# A nanobody against the helical face of CCR4-NOT subunit 9

The nanobody covered a mostly helical surface of CCR4-NOT transcription complex subunit 9, where aromatic, polar and charged side chains lie close together, and extended onto neighbouring loops.

Target sequence: VATFILQKILLDDTGLAYICQTYERFSHVAMILGKMVLALSKDPSARLLKHVVRCYLRLSDNPRAKEALRQCLPDQLKDSTFLPVLKDDNTTKRWLSQLIKNLQEPGLADPRTIAMPQ

Starting nanobody: EVQLVESGGGLVQPGGSLRLSCAASGVTSSAYIMGWFRQAPGKGREFVATHSNIAGIERTNYADSVKGRFTISRDNAGNSVYLQMNSLRAEDTAVYYCLFLRISDSWFSDDDRYWGQGTQVTVSS

Predicted complex (target, then binder):
């Protein structure tokens, strides 16, 4: 129930803006999603994983959250942990690939764009 | 106010090792990105490594050119970050700068970015 409500809030433009307005709100959401990824690595569910990936992808649409996600996206989403669960789920694979691509684009805290203070 | 002091640079032969230190003062935040950047003569600033704690996740990241040779770490008191540099090469020659990026409830601001003065690393036979 809480996960379904969270996804609905994030998919709405006003909801995303609200969650990402402060680091506190973002971090609570990111911590919940991270705990779900850990649990899914031990007891997989394709349906729940799909929702979690969609939530992360939506968060990456916000520039501040995108920068933070470069640092806190669980490694299990970037390695081979979920490949067996996703082998027949092309939609979630596409979302996950887009998420990873979004986090590799230059951004506000991209090391290549950080300038020394004058 | 956060202040950063780098140390540990010097002259070393190819294949050698150095350990850089960055001592931070005035740090009170539990969310942060700390790391090392370098600037070789005539080139722009280049990312080397970061250590971060965001949303309860501790993470290290490395530039591809240093993976497997450099290790970033932070002491248990949390006031210093270190860069262990092994198997050094001539192309590692640069001024190495420590970065601290504090993350507050209002997220990033320019006032949350802090740089050290730099420490020279020279790899030459």
């Amino acid at each position: 129930v809480a996960t379904f409500i969270l996804q609905k809030i994030l998919l709405d433009d006003t909801g995303l803006a609200y969650i990402c307005q402060t680091y506190e709100r973002f971090s609570h959401v990111a911590m919940i999603l991270g705990k779900m990824v850990l649990a899914l690595s031990k007891d997989p569910s394709a349906r729940l994983l799909k929702h979690v990936v969609r939530c992360y992808l939506r968060l990456s649409d916000n520039p501040r959250a995108k920068e933070a996600l470069r640092q806190c996206l669980p490694d299990q989403l970037k390695d081979s942990t979920f490949l067996p669960v996703l082998k027949d789920d092309n939609t979630t694979k596409r979302w996950l690939s887009q998420l990873i691509k979004n986090l590799q684009e230059p951004g506000l805290a991209d090391p290549r764009t950080i300038a020394m203070p004058q | 106010e956060v202040q950063l002091v780098e140390s540990g640079g010097g002259l070393v032969q190819p294949g050698g090792s150095l350990r850089l230190s960055c001592a931070a003062s005035g740090v009170t935040s539990s969310a942060y990105i700390m790391g090392w950047f370098r600037q070789a003569p005539g080139k722009g600033r280049e990312f080397v490594a970061t250590h971060s704690n965001i949303a309860g996740i501790e993470r290290t990241n490395y530039a591809d050119s240093v993976k497997g040779r450099f290790t970033i770490s932070r002491d248990n008191a949390g006031n210093s970050v270190y860069l262990q540099m092994n198997s050094l090469r001539a192309e590692d020659t640069a001024v190495y700068y420590c970065l601290f990026l504090r993350i507050s409830d209002s997220w990033f601001s320019d006032d949350d970015r802090y740089w050290g003065q730099g420490t020279q690393v020279t790899v030459s036979s």

All structures and binding effects described here were computed, and none was measured. Numbering runs sequentially along each chain, without an antibody scheme. Each variant was made from the incumbent, the best design up to that point.

## The CDR2 and CDR3 footprint

The first variant was Ile57Tyr/Glu58Gly/Asp105Ser. In CDR2, Ile57 rested on target Cys72 and Glu58 had no steady partner; in CDR3, Asp105 made a backbone hydrogen bond with target Tyr23 but sat near target Glu24. The complex was predicted to be tighter, and this variant became the incumbent. Tyr57 also reached target Pro74, while Ser105 kept the backbone bond and hydrogen-bonded to Glu24. Relieving charge repulsion probably helped, though no mutation was isolated.

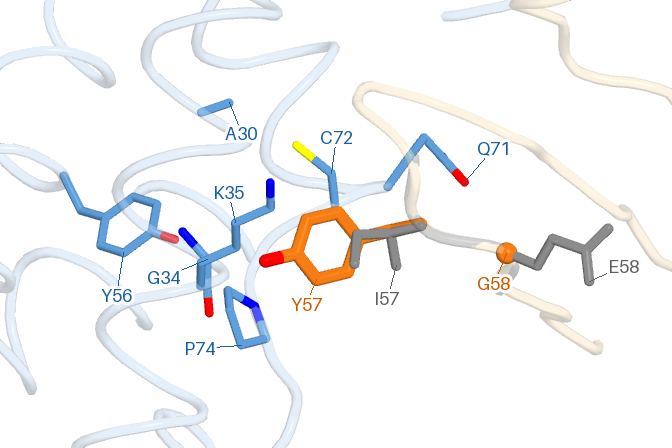
Ile57Tyr/Glu58Gly near target Gln71, Cys72 and Pro74, with old side chains gray, new ones orange and target residues blue. Only one of the repeated predictions is pictured each time, with dashes for its possible hydrogen bonds; the description keeps to bonds found in a majority of the models.

Trp107Asn/Arg113Gly changed CDR3. Trp107 lay among target Thr22, Tyr23, Phe26, Arg64, Ala65 and Ala68 and hydrogen-bonded to the Cys20 backbone; Arg113 grazed target Ile114 to Met116. The short version: likely far worse binding. No reliable docking emerged, plausibly because asparagine cannot fill the indole's space.

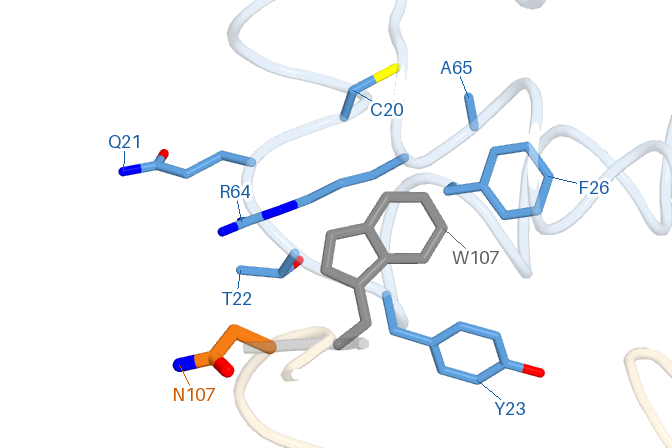
Trp107Asn, laid onto the incumbent's pose, beside target Cys20, Tyr23 and Phe26.

In Ala31Leu/Tyr57Gln/Arg59Asn, CDR1's Ala31 had touched target Tyr23, and Tyr57 target Cys72 and Pro74. CDR2's Arg59 had formed a salt bridge with target Asp75 and hydrogen bonds to the Gln71 and Leu73 backbone. On this prediction, the mutations would make binding much weaker. The nanobody could not be placed with confidence. Asparagine lacks arginine's reach and charge, which is one possible cause.

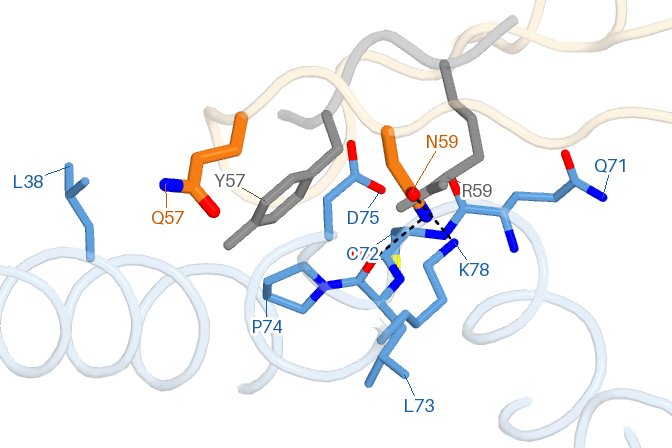
Tyr57Gln/Arg59Asn near target Gln71, Pro74 and Asp75.

Trp107Ser/Arg113Gln again replaced the indole beside target Phe26 and the arginine skimming target Ile114. The complex was predicted to be far looser than the incumbent's. Its geometry was uncertain, but serine would presumably leave the tryptophan's pocket mostly empty.

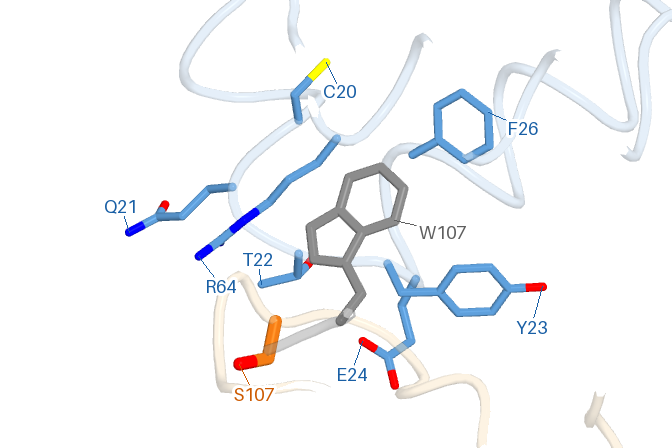
Trp107Ser, laid onto the incumbent's pose, near target Tyr23, Phe26 and Arg64.

Arg59Phe/Ser106Asn changed the partner of target Asp75 and a CDR3 serine that brushed target Arg64. In short, much worse binding was likely. No dependable arrangement appeared. A phenyl ring offers neither charge nor hydrogen bonds, so I suspect the loss of arginine.

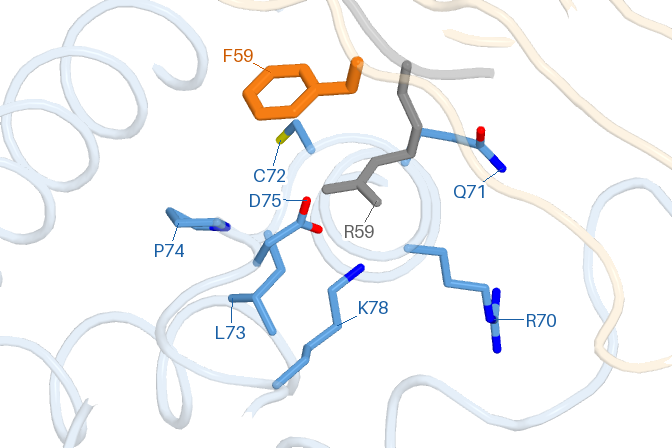
Arg59Phe near target Gln71, Leu73 and Asp75.

Ser52Asn/Ser106Ala altered a CDR2 serine hydrogen-bonded to target Gln71, along with the serine near target Arg64. On this prediction, the pair would weaken binding greatly. The binding mode was unresolved. Position 52 may need a small hydroxyl side chain, although Ser106Ala could have contributed.

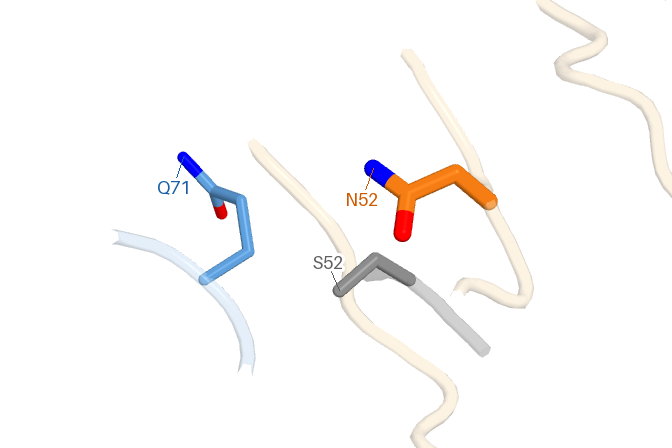
Ser52Asn beside target Gln71.

Gly56Tyr/Trp107Tyr replaced a CDR2 glycine that scarcely met target Met31, and the tryptophan bonded to target Cys20. The modelled complex was far weaker than the incumbent's, with no trustworthy orientation. Bulk at 56 might distort the loop, or a hydroxyl at 107 might suit the pocket poorly.

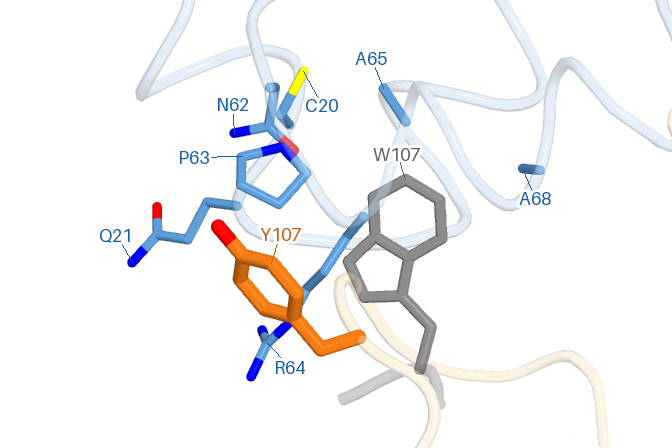
Trp107Tyr, laid onto the incumbent's pose, near target Cys20, Arg64 and Ala68.

Ala55Tyr/Tyr57Phe stayed within CDR2. Ala55 nestled against target Ser27 and Cys72, its backbone bonded to Tyr23, while Tyr57 covered target Cys72 and Pro74. The short version: likely much poorer binding. With no convincing complex to inspect, crowding at 55 is my guess, though the lost hydroxyl at 57 may also matter.

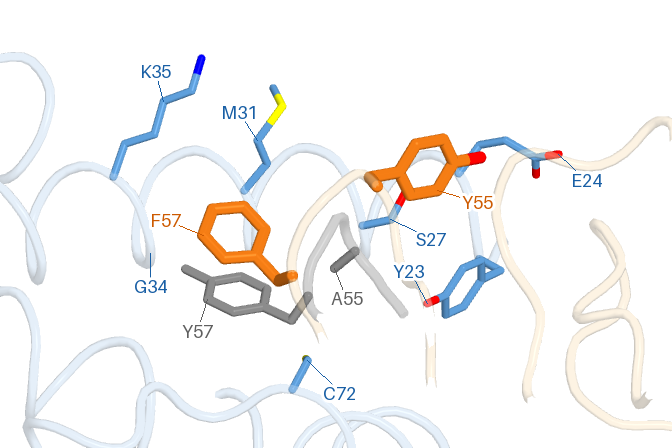
Ala55Tyr/Tyr57Phe near target Tyr23, Ser27 and Cys72.

## Around target Tyr23 and Cys72

Ile103Val/Ser104Thr changed CDR3 where Ile103 leaned on target Tyr23 and Ser104 just reached it. On this prediction, binding would be stronger, and both mutations were carried forward. The new residues met Tyr23 much as before, so the contacts do not explain the gain.

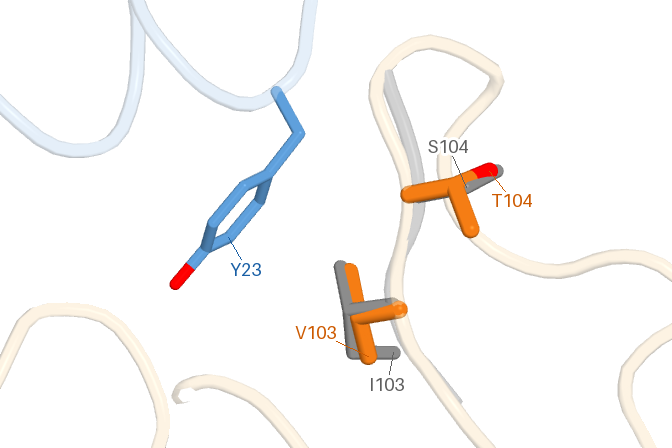
Ile103Val/Ser104Thr beside target Tyr23.

Ala31Thr/Arg59Glu replaced the alanine on target Tyr23 and the arginine paired with target Asp75. The complex was predicted to hold far less tightly than the incumbent's, and its placement was unreliable. Glutamate would probably repel Asp75, despite target Lys78 nearby, and cannot donate hydrogen bonds to backbone carbonyls.

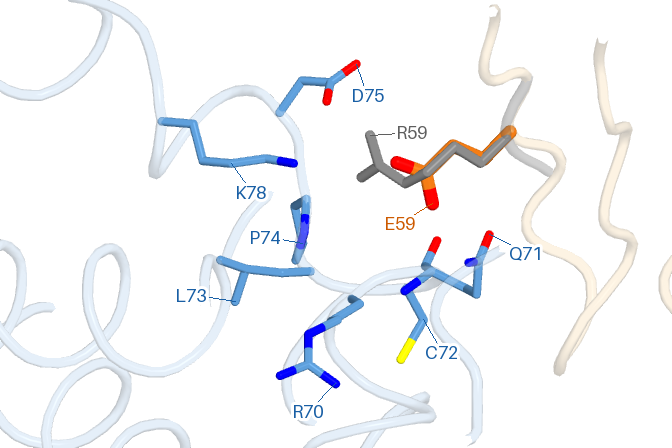
Arg59Glu, laid onto the incumbent's pose, near target Gln71, Asp75 and Lys78.

Tyr57Ile/Trp107Phe changed the pocket tryptophan and the tyrosine on target Cys72 and Pro74, which in this incumbent also bonded to the Asp75 backbone. In short, binding was likely unchanged, and the incumbent stayed. Ile57 touched only Cys72. Phe107 lost target Cys20 but kept the other pocket contacts and reached Ala68, suggesting that a nonpolar ring matters more here than the indole's hydrogen bond.

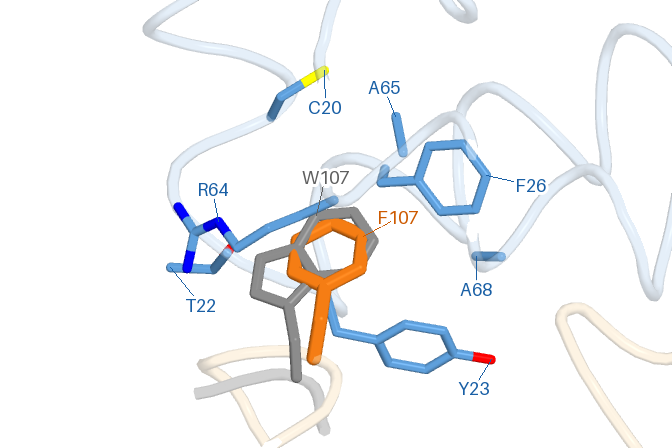
Trp107Phe among target Tyr23, Phe26, Arg64 and Ala68.

## CDR3 and the surface near target Arg64

In Leu99Met/Ser106Asp, CDR3's Leu99 had rested on target Ala115, while Ser106 had no lasting contact. On this prediction, the pair would strengthen binding, and it became the incumbent. Met99 made no steady contact, Asp106 formed a salt bridge with target Arg64, and Trp107 regained target Ala68. The charge pairing is a plausible reason, but was not tested alone.

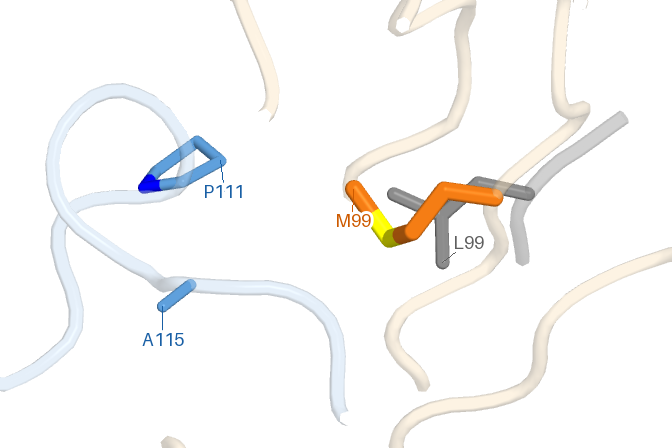
Leu99Met near target Pro111 and Ala115.

Arg59Leu/Trp107Tyr/Arg113Tyr replaced the partner of target Asp75, the pocket indole and an arginine now lying against target Ile114. The computed complex was much less tight than the incumbent's. No clear binding mode survived, perhaps because a polar anchor and a nonpolar one were disturbed together.

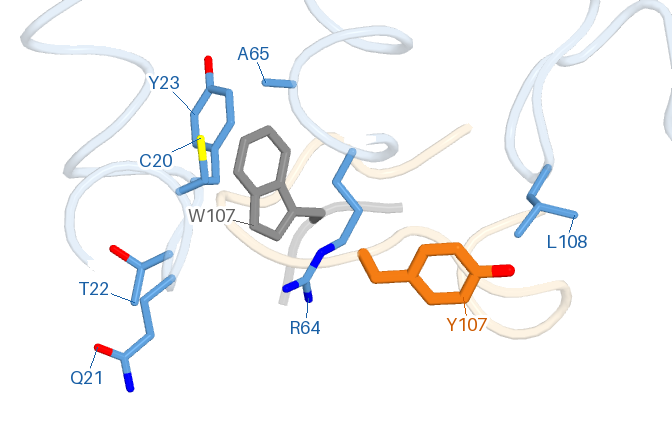
Trp107Tyr, laid onto the incumbent's pose, near target Cys20, Tyr23 and Arg64.

Ser105Leu/Trp107Tyr changed the serine bonded to target Tyr23 and Glu24, together with the same indole. The short version: likely far worse binding. The docking was uncertain. Leucine cannot keep the side-chain bond to Glu24, and tyrosine at 107 was again suspect, though it never appeared alone.

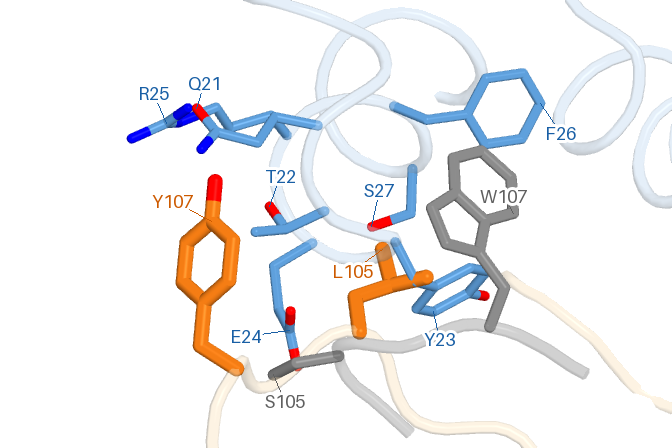
Ser105Leu/Trp107Tyr, laid onto the incumbent's pose, near target Tyr23, Glu24 and Phe26.

## Along target Glu67 and Gln71

Ala31Ser/Tyr57Leu/Phe108Lys altered the alanine on target Tyr23, the tyrosine by target Cys72, Pro74 and Asp75, and a CDR3 ring against target Glu67, Ala68 and Ala109. On this prediction, binding would be much weaker. The nanobody found no well-defined position. Lost aromatic packing may have outweighed any attraction between lysine and Glu67.

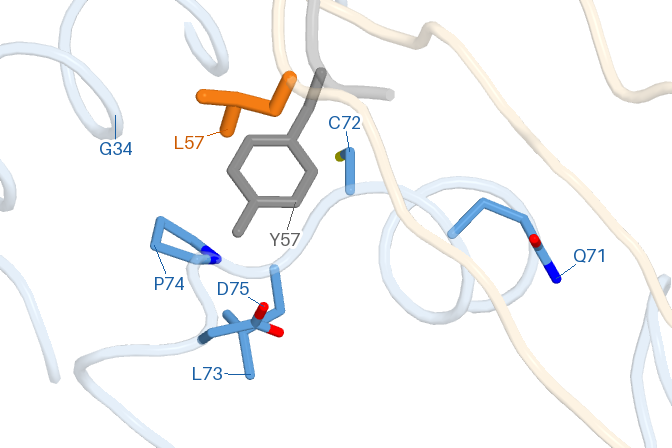
Tyr57Leu near target Cys72, Pro74 and Asp75.

In Ile33Tyr/Asp112Asn, CDR1's Ile33 had touched target Gln71, while CDR3's Asp112 had no steady partner. The complex was predicted to be tighter than the incumbent's, and both mutations were kept. Tyr33 retained Gln71, reached target Pro111 and hydrogen-bonded to target Glu67, and Phe108 gained target Arg64. That wider coverage may have outweighed the losses, including Asp106's salt bridge, though removing the charge at 112 could also have helped.

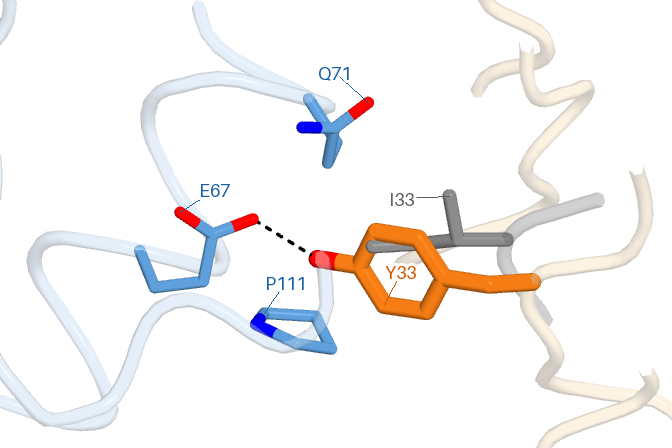
Ile33Tyr among target Glu67, Gln71 and Pro111.

Ser52Ala/Phe108His replaced the serine bonded to target Gln71 and the ring on target Arg64 and Glu67. In short, far worse binding was likely. Ala52 still touched Gln71 but lost the hydrogen bond, and His108 met only target Ala109. Either loss could account for the result.

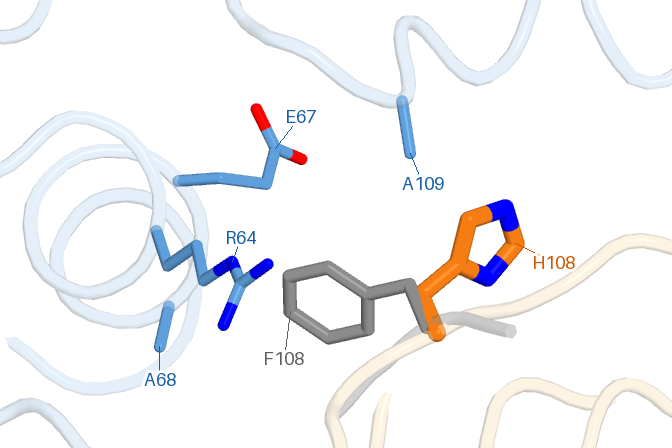
Phe108His near target Arg64, Glu67 and Ala109.

## The whole interface

The best design was the Ile33Tyr/Asp112Asn variant, which also carried Ile57Tyr/Glu58Gly/Asp105Ser, Ile103Val/Ser104Thr and Leu99Met/Ser106Asp. It was predicted to bind far better than the starting nanobody, with a confidently modelled interface.

Final nanobody: EVQLVESGGGLVQPGGSLRLSCAASGVTSSAYYMGWFRQAPGKGREFVATHSNIAGYGRTNYADSVKGRFTISRDNAGNSVYLQMNSLRAEDTAVYYCMFLRVTSDWFSDDNRYWGQGTQVTVSS

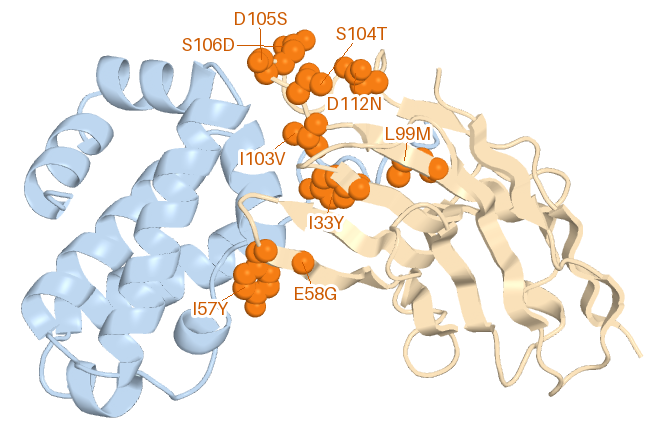
The final complex, with the target pale blue, the nanobody pale orange and side chains that differ from the start as orange spheres.

The predictions favored a large, mostly nonpolar ring at nanobody position 107, tryptophan or perhaps phenylalanine, between target Tyr23, Phe26 and Ala65. They also favored Arg59 facing target Asp75 and the nearby backbone, Ser52 bonding to target Gln71, and Phe108 against target Glu67. Around these, the improved designs used tyrosines at 33 and 57, serine at 105 beside target Glu24, and aspartate at 106, although its salt bridge did not persist.

They disfavored polar replacements at 107 or 108, every tested substitute for Arg59 or Ser52, and larger side chains at 31, 55 or 56. Because mutations always came in combination, each of these preferences remains an inference.